Engineer: The surface this binder covers is a mostly helical patch of L-fuculose phosphate aldolase from the Terrabacteria group, where hydrophobic side chains lie among serines and charged residues.

The target sequence is: MMDYEIKKSIVDVAHMMSDRGLVGTYEGNISVKDGNRVYLTPSGQSKELLTEGKIIVTDLDGKVLEGQLTPTSETPMHTTVYKIRPDVKSVVHCHAPFCTAYAQANIPIESKISPEFMILFGKVPVIPYGTPGTLDIIKGIDEYLKDYDVVLLANHGVLAVGSSPLEAFSKTLSLEMLLRTEFIRKTIAGDKNTDLPEAECAKLIAMGKGKHGNPALRK

The starting design, a 64-residue minibinder, is: SSSYEERYQAALQLLKAGYSYGSIYLILRELFDDDDDDDFDDFFRDFYKNNFDEDDPFFDRFFS

In silico complex, binder last:
Amino acid sequence: MMDYEIKKSIVDVAHMMSDRGLVGTYEGNISVKDGNRVYLTPSGQSKELLTEGKIIVTDLDGKVLEGQLTPTSETPMHTTVYKIRPDVKSVVHCHAPFCTAYAQANIPIESKISPEFMILFGKVPVIPYGTPGTLDIIKGIDEYLKDYDVVLLANHGVLAVGSSPLEAFSKTLSLEMLLRTEFIRKTIAGDKNTDLPEAECAKLIAMGKGKHGNPALRK
Amino acid sequence: SSSYEERYQAALQLLKAGYSYGSIYLILRELFDDDDDDDFDDFFRDFYKNNFDEDDPFFDRFFS
Repeated sequence: MMDYEIKKSIVDVAHMMSDRGLVGTYEGNISVKDGNRVYLTPSGQSKELLTEGKIIVTDLDGKVLEGQLTPTSETPMHTTVYKIRPDVKSVVHCHAPFCTAYAQANIPIESKISPEFMILFGKVPVIPYGTPGTLDIIKGIDEYLKDYDVVLLANHGVLAVGSSPLEAFSKTLSLEMLLRTEFIRKTIAGDKNTDLPEAECAKLIAMGKGKHGNPALRK
Repeated sequence: SSSYEERYQAALQLLKAGYSYGSIYLILRELFDDDDDDDFDDFFRDFYKNNFDEDDPFFDRFFS
């Protein structure tokens, strides 16, 4: 049944996020939209030990339709994303350490050094700060998500969208690992400039066709 | 060229080259742009499970 398969897809990714160190025990949340139904991870539950029976279903306004547990406190963030991007089928949010460090520093992610980053992402913007637990965390998010599939939430964490939880997770993991490498590189290199020429950067960004962070090349 | 075996060998080559599982997914999704997202995700879950060692938390850091 499609319902169970949707819940399984969320649970599988929750376990992968835990395995890869993208979440601690209780933080992070995953959703899938299917028609007018939104399948969400519950609040206060271990991602490592999550099971399909714990997945909550809401409507597009966050009203609980199915499930005995409380949905994630960030349910309004997920449902708002689906309203802004009707093409998106899944949202992944977490406090992955390197992504969160850039979000805390309020530094948009760009690279003139990493061909992989330029091809896969192009750029990852930072959405301005909003008070946690309120809709302010996503205030103005429509300006960004219309053009980007991965964004940083200032002083908070990372949000990725995709056609499935596995795709959105893969964007998150790829970005996290690339940022880890960049941190190590900067530590080793100090002030040494290893930027690629501007023409090569433009070529690499064009090769990616904007699929994950350059909207001018999407499709 | 959308065969399971072609995707698996490409994934292994990327893993050996040092790409993360996240980057491997994204690269292969582009290269093997089949219309059925469920079939690709099933393949990738199989690849992940066959190559990820849950009993060795450092395996992913040294395996590539």

How do they meet?

Analyst: Mainly through the binder's second and third helices and nearby loops. All structures and outcomes here are computed, with no experiment to confirm them. Each round is compared with the parent, the best design so far.

Engineer: Round one combines S23T, F44P, F52S and E54K. Binder Ser23, in helix 2, hydrogen-bonds to target Glu116 and Ser174, and Phe44, in helix 3, rests on target Leu166. In a binder loop, Phe52 covers target Asp19 and Arg20, while Glu54 has no lasting contact. Would this be a stronger or a weaker candidate?

Analyst: Far weaker, the prediction suggests, with no reliable placement on the target. Proline may disrupt helix 3, and serine removes an aromatic surface, but the blame cannot be assigned to one mutation.

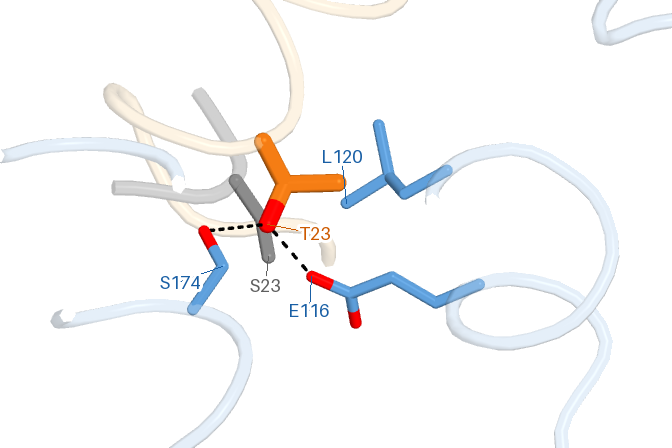
S23T near target Glu116, Leu120 and Ser174, with the old side chain gray, the new one orange and target residues blue. In every panel, a dashed line is a polar contact in that particular model; the text follows the consensus of the predictions, so the two can differ.

Engineer: Round two pairs G22L with D37H. Binder Gly22, in helix 2, grazes target Ser170, Leu173 and Ser174, and Asp37, in helix 3, brushes target Ser163. Does the variant hold on as well as before?

Analyst: No, it is predicted to hold on far less well, and its position becomes uncertain. Leucine may not fit where glycine lets the helices approach, though D37H could contribute.

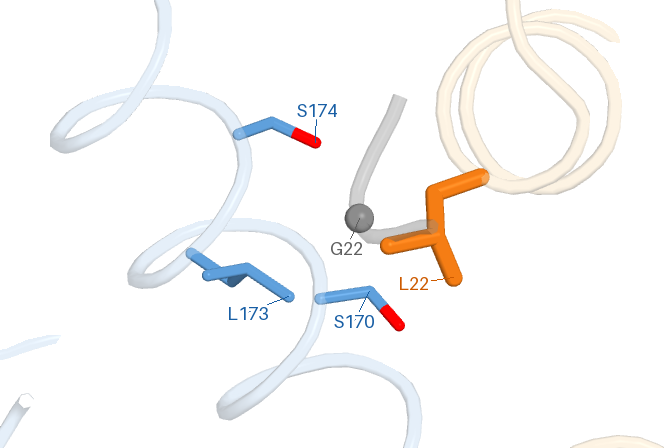
G22L beside target Ser170, Leu173 and Ser174.

Engineer: Round three brings Y21T, Y25H, E30D and D41P. In binder helix 2, Tyr21 touches target Arg20, Tyr25 lies across target Leu166, Glu167 and Ser170, and Glu30 forms a salt bridge with target Lys211. In helix 3, Asp41 hydrogen-bonds to target Ser164 and touches Leu166. Does this improve binding?

Analyst: No, predicted binding is much worse, and no convincing complex emerges. Smaller side chains and a helical proline are both plausible causes.

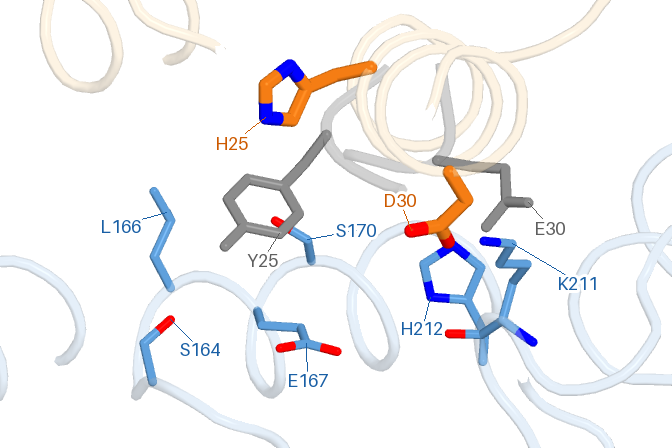
E30D and Y25H with target residues including Leu166, Glu167, Ser170 and Lys211.

Engineer: Round four makes S23V and Y25M, at the binder serine bonded to target Glu116 and Ser174 and the tyrosine over target Leu166, Glu167 and Ser170. What is the predicted consequence?

Analyst: Decline. It is a large one, leaving no dependable pose. Valine lacks the hydroxyl for those hydrogen bonds, and methionine lacks tyrosine's flat ring. Either loss could matter.

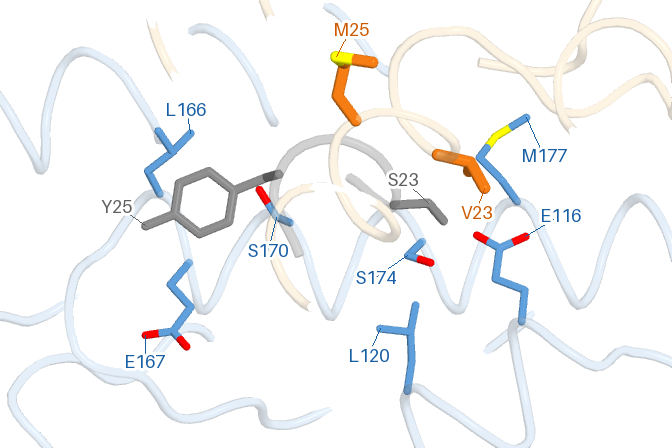
S23V and Y25M with target residues including Glu116, Leu166, Glu167 and Ser174.

Engineer: Round five has Y21L and R61D. Binder Tyr21 leans on target Arg20, while Arg61, in helix 4, has no regular partner. Does this variant hold on more tightly?

Analyst: Seemingly not; its modelled grip stays similar. Leu21 meets target Phe169 and Leu173 instead, and binder Tyr48 and Phe52 also leave Arg20. New hydrophobic packing may offset the losses.

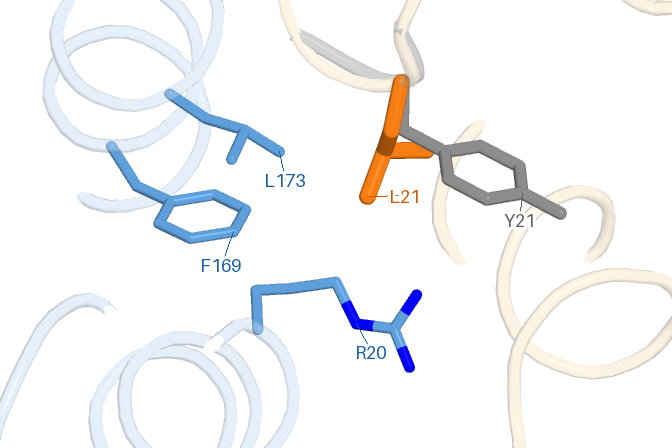
Y21L among target Arg20, Phe169 and Leu173.

Engineer: Round six is E30Q alone, at the glutamate paired with target Lys211. Is it expected to increase affinity?

Analyst: No; essentially no change is expected. Binder Gln30 hydrogen-bonds to the backbone of target Met207, perhaps compensating for the salt bridge. The starting design remains the parent.

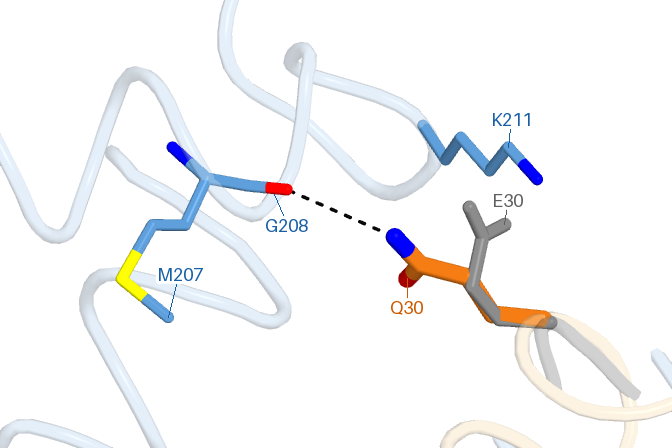
E30Q near target Met207, Gly208 and Lys211.

Engineer: Round seven is R45F. Binder Arg45, in helix 3, only skims target Asp12, Met16 and Leu166. Stronger candidate or weaker?

Analyst: Stronger, it seems from the prediction. Phe45 settles against target Asp12, Val13 and Leu166, and a ring probably suits that largely nonpolar spot better than a flexible, charged chain. Binder Tyr48 trades its contact with target Arg20 for a hydrogen bond to Asp19, and binder Phe59 reaches target Met177 and Arg180. R45F is carried forward.

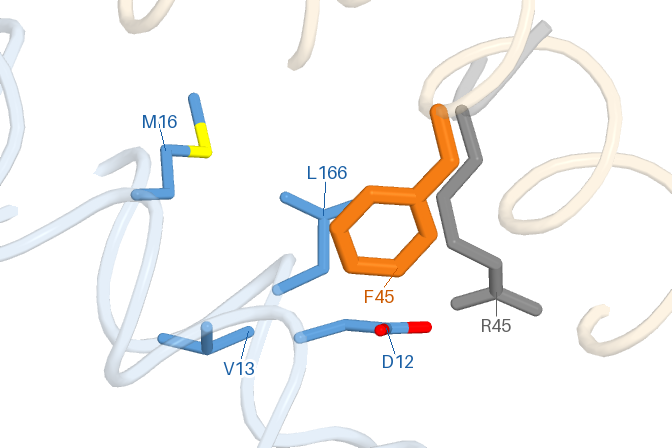
R45F beside target Asp12, Val13, Met16 and Leu166.

Engineer: Round eight is L26V in helix 2. In this parent, Leu26 contacts target Leu120, Ser170, Lys171 and His212. Does the variant still hold on as well?

Analyst: No, it is modelled as holding less well. Val26 keeps target Ser170 and Lys171 but loses Leu120 and His212, so leucine's extra reach probably matters. Leucine stays.

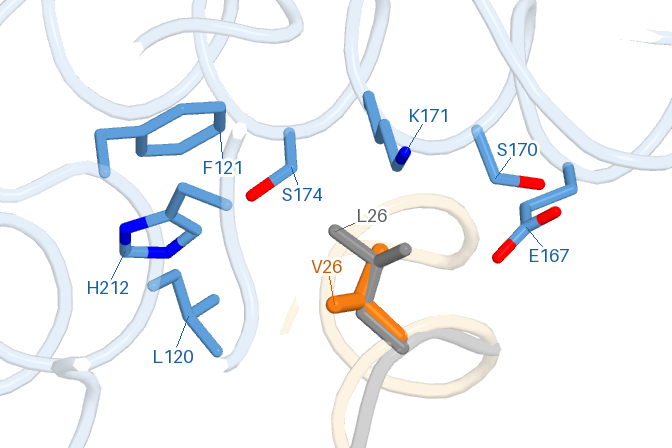
L26V with target residues including Leu120, Ser170, Lys171 and His212.

Engineer: Round nine is E30I, again replacing the salt-bridge partner of target Lys211. Does it improve binding?

Analyst: No, it is predicted to be roughly neutral. Ile30 lies against target Lys211 and His212. Binder Leu26 gains a backbone hydrogen bond to His212, and binder Ile27 and Phe45 reach target Leu120 and Met16, respectively, while Phe59 leaves target Arg180. Packing may simply replace what the charge pair supplies.

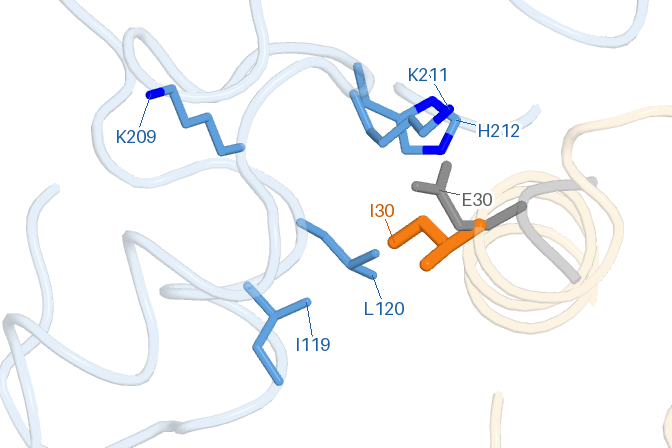
E30I with target residues including Leu120, Lys211 and His212.

Engineer: Round ten combines Y19F, D53S, F58Y and F63N. In the binder's loops, Tyr19 touches target Glu116 and Asp53 has no stable contact. In helix 4, Phe58 and Phe63 meet target Arg180, with Phe63 also on target Phe98. The predicted effect?

Analyst: None. Phe19 still touches Glu116, suggesting the hydroxyl is dispensable. Tyr58 disengages, Asn63 only grazes target Arg20, and binder Phe59 leaves Arg180, while binder Asp37 gains a hydrogen bond to target Ser163. Those helix 4 contacts appear to contribute little. The parent stands.

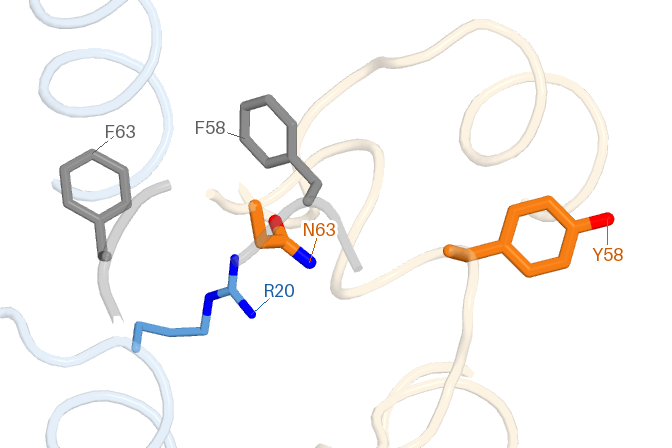
F63N and F58Y with target Arg20, the old binder overlaid on the new pose.

Engineer: Round eleven is E30N, a short amide in place of the glutamate bridging to target Lys211. Does it hold on more tightly?

Analyst: Seemingly not; the computed grip is similar. Asn30 touches Lys211 without a salt bridge. Binder Asp37 bonds to target Ser163, but binder Glu54 approaches the like-charged target Asp19, and Phe59 loses target Met177. The negative charge at position 30 again looks replaceable.

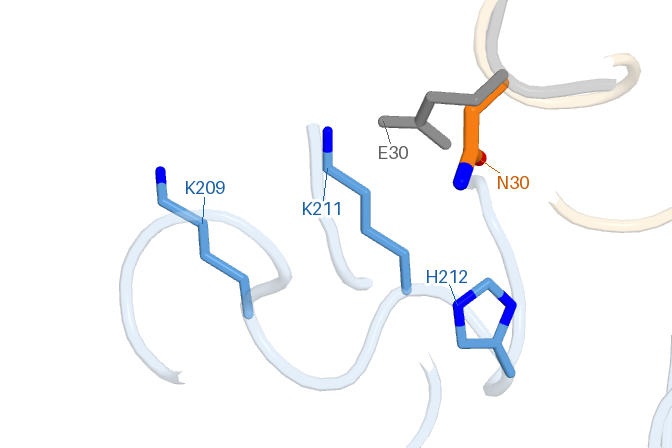
E30N near target Lys209, Lys211 and His212.

Engineer: Round twelve is D41L. Binder Asp41 hydrogen-bonds to target Ser164 and sits against Leu166. Is an increase in affinity expected?

Analyst: No; a large decrease is expected, and the binder cannot be placed with confidence. Leucine's side chain is bulkier and cannot hydrogen-bond, so this position probably needs a compact polar group despite its hydrophobic neighbor.

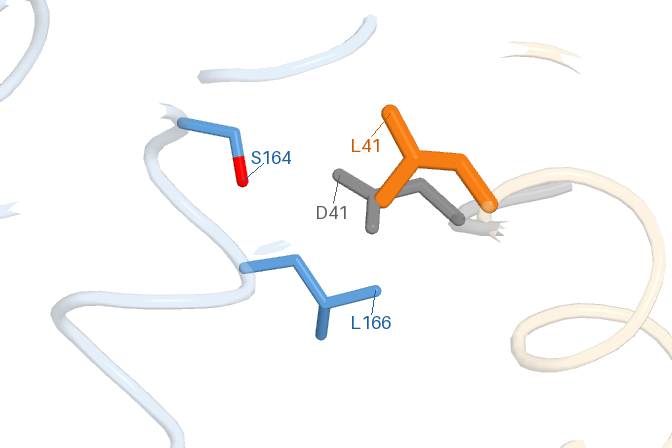
D41L beside target Ser164 and Leu166.

Engineer: Round thirteen joins E30R and F63N. Binder Glu30 pairs with target Lys211, and Phe63 rests on target Phe98 and Arg180. Would this be a stronger or weaker candidate?

Analyst: Stronger, by the prediction. Arg30 lies along target Leu120 and His212 and hydrogen-bonds to the Leu120 backbone, while Asn63 makes no persistent contact. The backbone of binder Asp33 bonds to target Lys211, Phe45 gains target Met16, and Phe59 loses target Arg180. Arginine's length and hydrogen-bond donors offer a plausible explanation, but neither mutation is tested alone. Both join R45F in the parent.

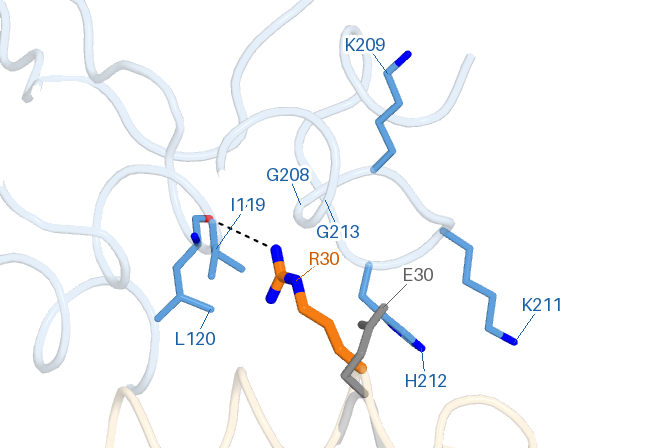
E30R with target residues including Leu120, Lys211 and His212.

Engineer: Round fourteen is F62L, at a helix 4 residue with no consistent target contact. Does it hold on as well as before?

Analyst: Yes, about as well in the prediction. Leu62 also stays off the target, which probably explains the indifference. The parent is unchanged.

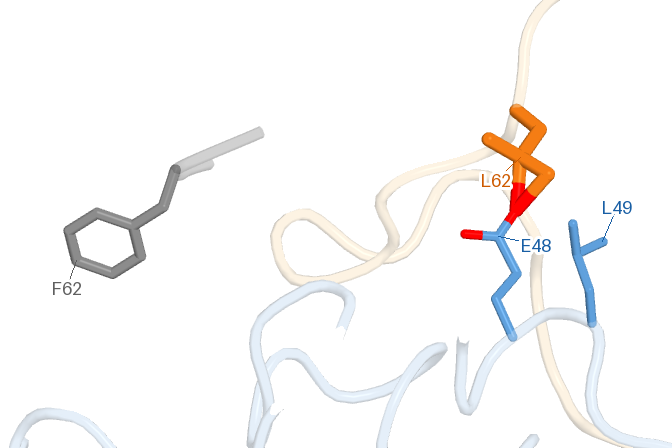
F62L with target Glu48 and Leu49, the old binder overlaid on the new pose.

Engineer: Round fifteen makes K49Q and D56Q. Binder Lys49, in helix 3, sits near the like-charged target Lys8, and loop residue Asp56 forms a salt bridge with target Arg20. Does this improve binding?

Analyst: No, the predicted effect is roughly neutral. Neither glutamine engages the target, and binder Tyr21 loses Arg20. Removing a repulsion and an attraction may cancel out, or neither may matter much.

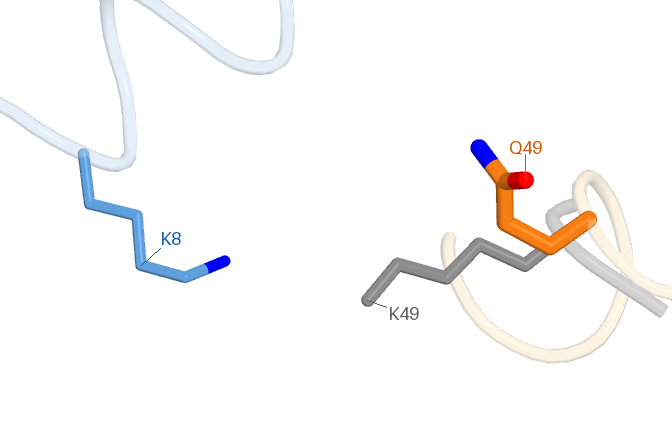
K49Q near target Lys8.

Engineer: Round sixteen combines D37Y, D38E, F52K and F62L. In binder helix 3, Asp37 and Asp38 lightly touch target Ser163 and Met1, respectively. Binder Phe52 covers target Asp19 and Arg20, and Phe62 has no partner. Does this hold on more tightly?

Analyst: Seemingly yes, as modelled, and all four enter the parent. Tyr37 rests on target Ser163, Lys52 forms a salt bridge with target Asp19, and binder Asp33 forms one with target Lys211. These gains may outweigh Glu38 approaching the like-charged target Glu5, Arg30 losing its backbone bond, and Phe45 leaving target Met16. F62L is neutral alone, which points toward the other three without separating them.

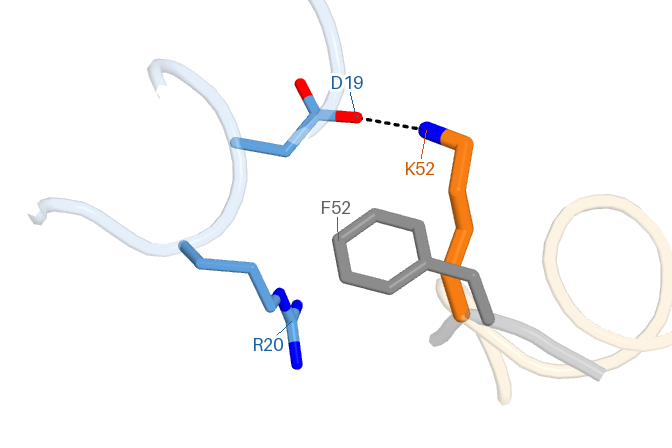
F52K beside target Asp19 and Arg20.

Engineer: Round seventeen has D42R in helix 3 and S64R at the binder's tail. Neither old residue keeps contact with the target. Is affinity expected to rise?

Analyst: No; it is expected to stay about level. Neither arginine finds a partner. Binder Tyr37 gains packing and a hydrogen bond with target Glu167, but the contacts do not explain why that brings no benefit.

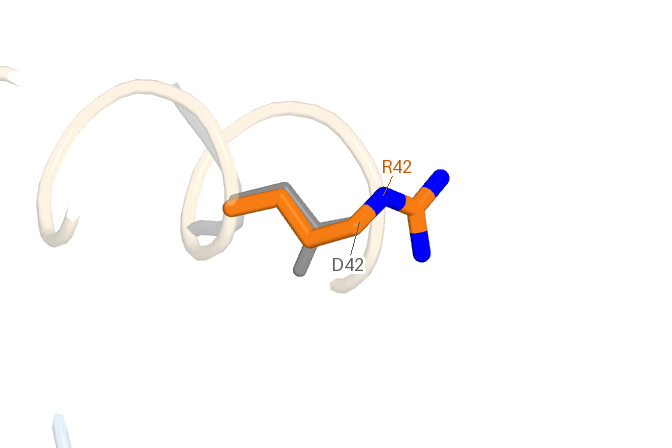
D42R, with no target residue close enough to be drawn.

Engineer: Round eighteen pairs I27L and L28T in helix 2. Binder Ile27 just brushes target Leu120, and Leu28 has no lasting contact. The predicted consequence?

Analyst: None. Leu27 sits more fully against Leu120, and Thr28 stays clear. Binder Tyr37 again engages target Glu167, while binder Asp33 loses its salt bridge to target Lys211, possibly an even trade. Neither mutation is kept.

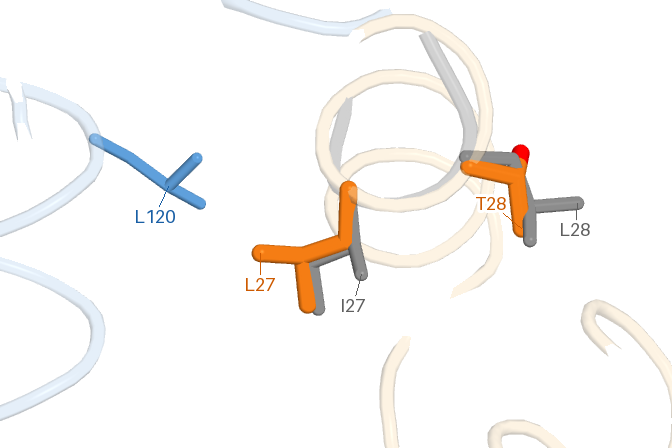
I27L and L28T with target Leu120.

Engineer: Which design comes out best overall?

Analyst: The one from round sixteen, carrying E30R, D37Y, D38E, R45F, F52K, F62L and F63N. It is predicted to bind far better than the start, with a confidently modelled interface.

Its sequence is: SSSYEERYQAALQLLKAGYSYGSIYLILRRLFDDDDYEDFDDFFFDFYKNNKDEDDPFFDRLNS

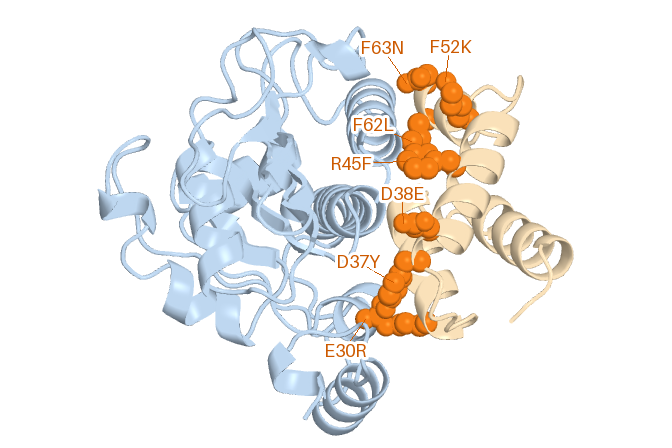
The whole final complex, with the target pale blue, the binder pale orange and side chains that differ from the start as orange spheres.

Engineer: What does this target want from a binder?

Analyst: The predictions favor an interface carried by helices 2 and 3. Single mutations give the clearest guidance: aspartate at binder position 41 to hydrogen-bond with target Ser164, leucine at 26 to reach target Leu120, and phenylalanine at 45 against target Val13 and Leu166. Grouped mutations suggest, less firmly, keeping the binder's tiny Gly22, the Ser23 hydroxyl facing target Glu116 and Ser174, and the Tyr25 and Phe44 rings on target Leu166.

Around that core, position 30 tolerates varied chemistry. The favored combinations put arginine there against target Leu120 and His212, tyrosine at 37 on target Ser163, and lysine at 52 opposite target Asp19. The predictions argue against shortening Leu26 or putting leucine at 41, and probably against bulk at 22 or proline in helix 3. They show little to gain from changing residues that never reach the target.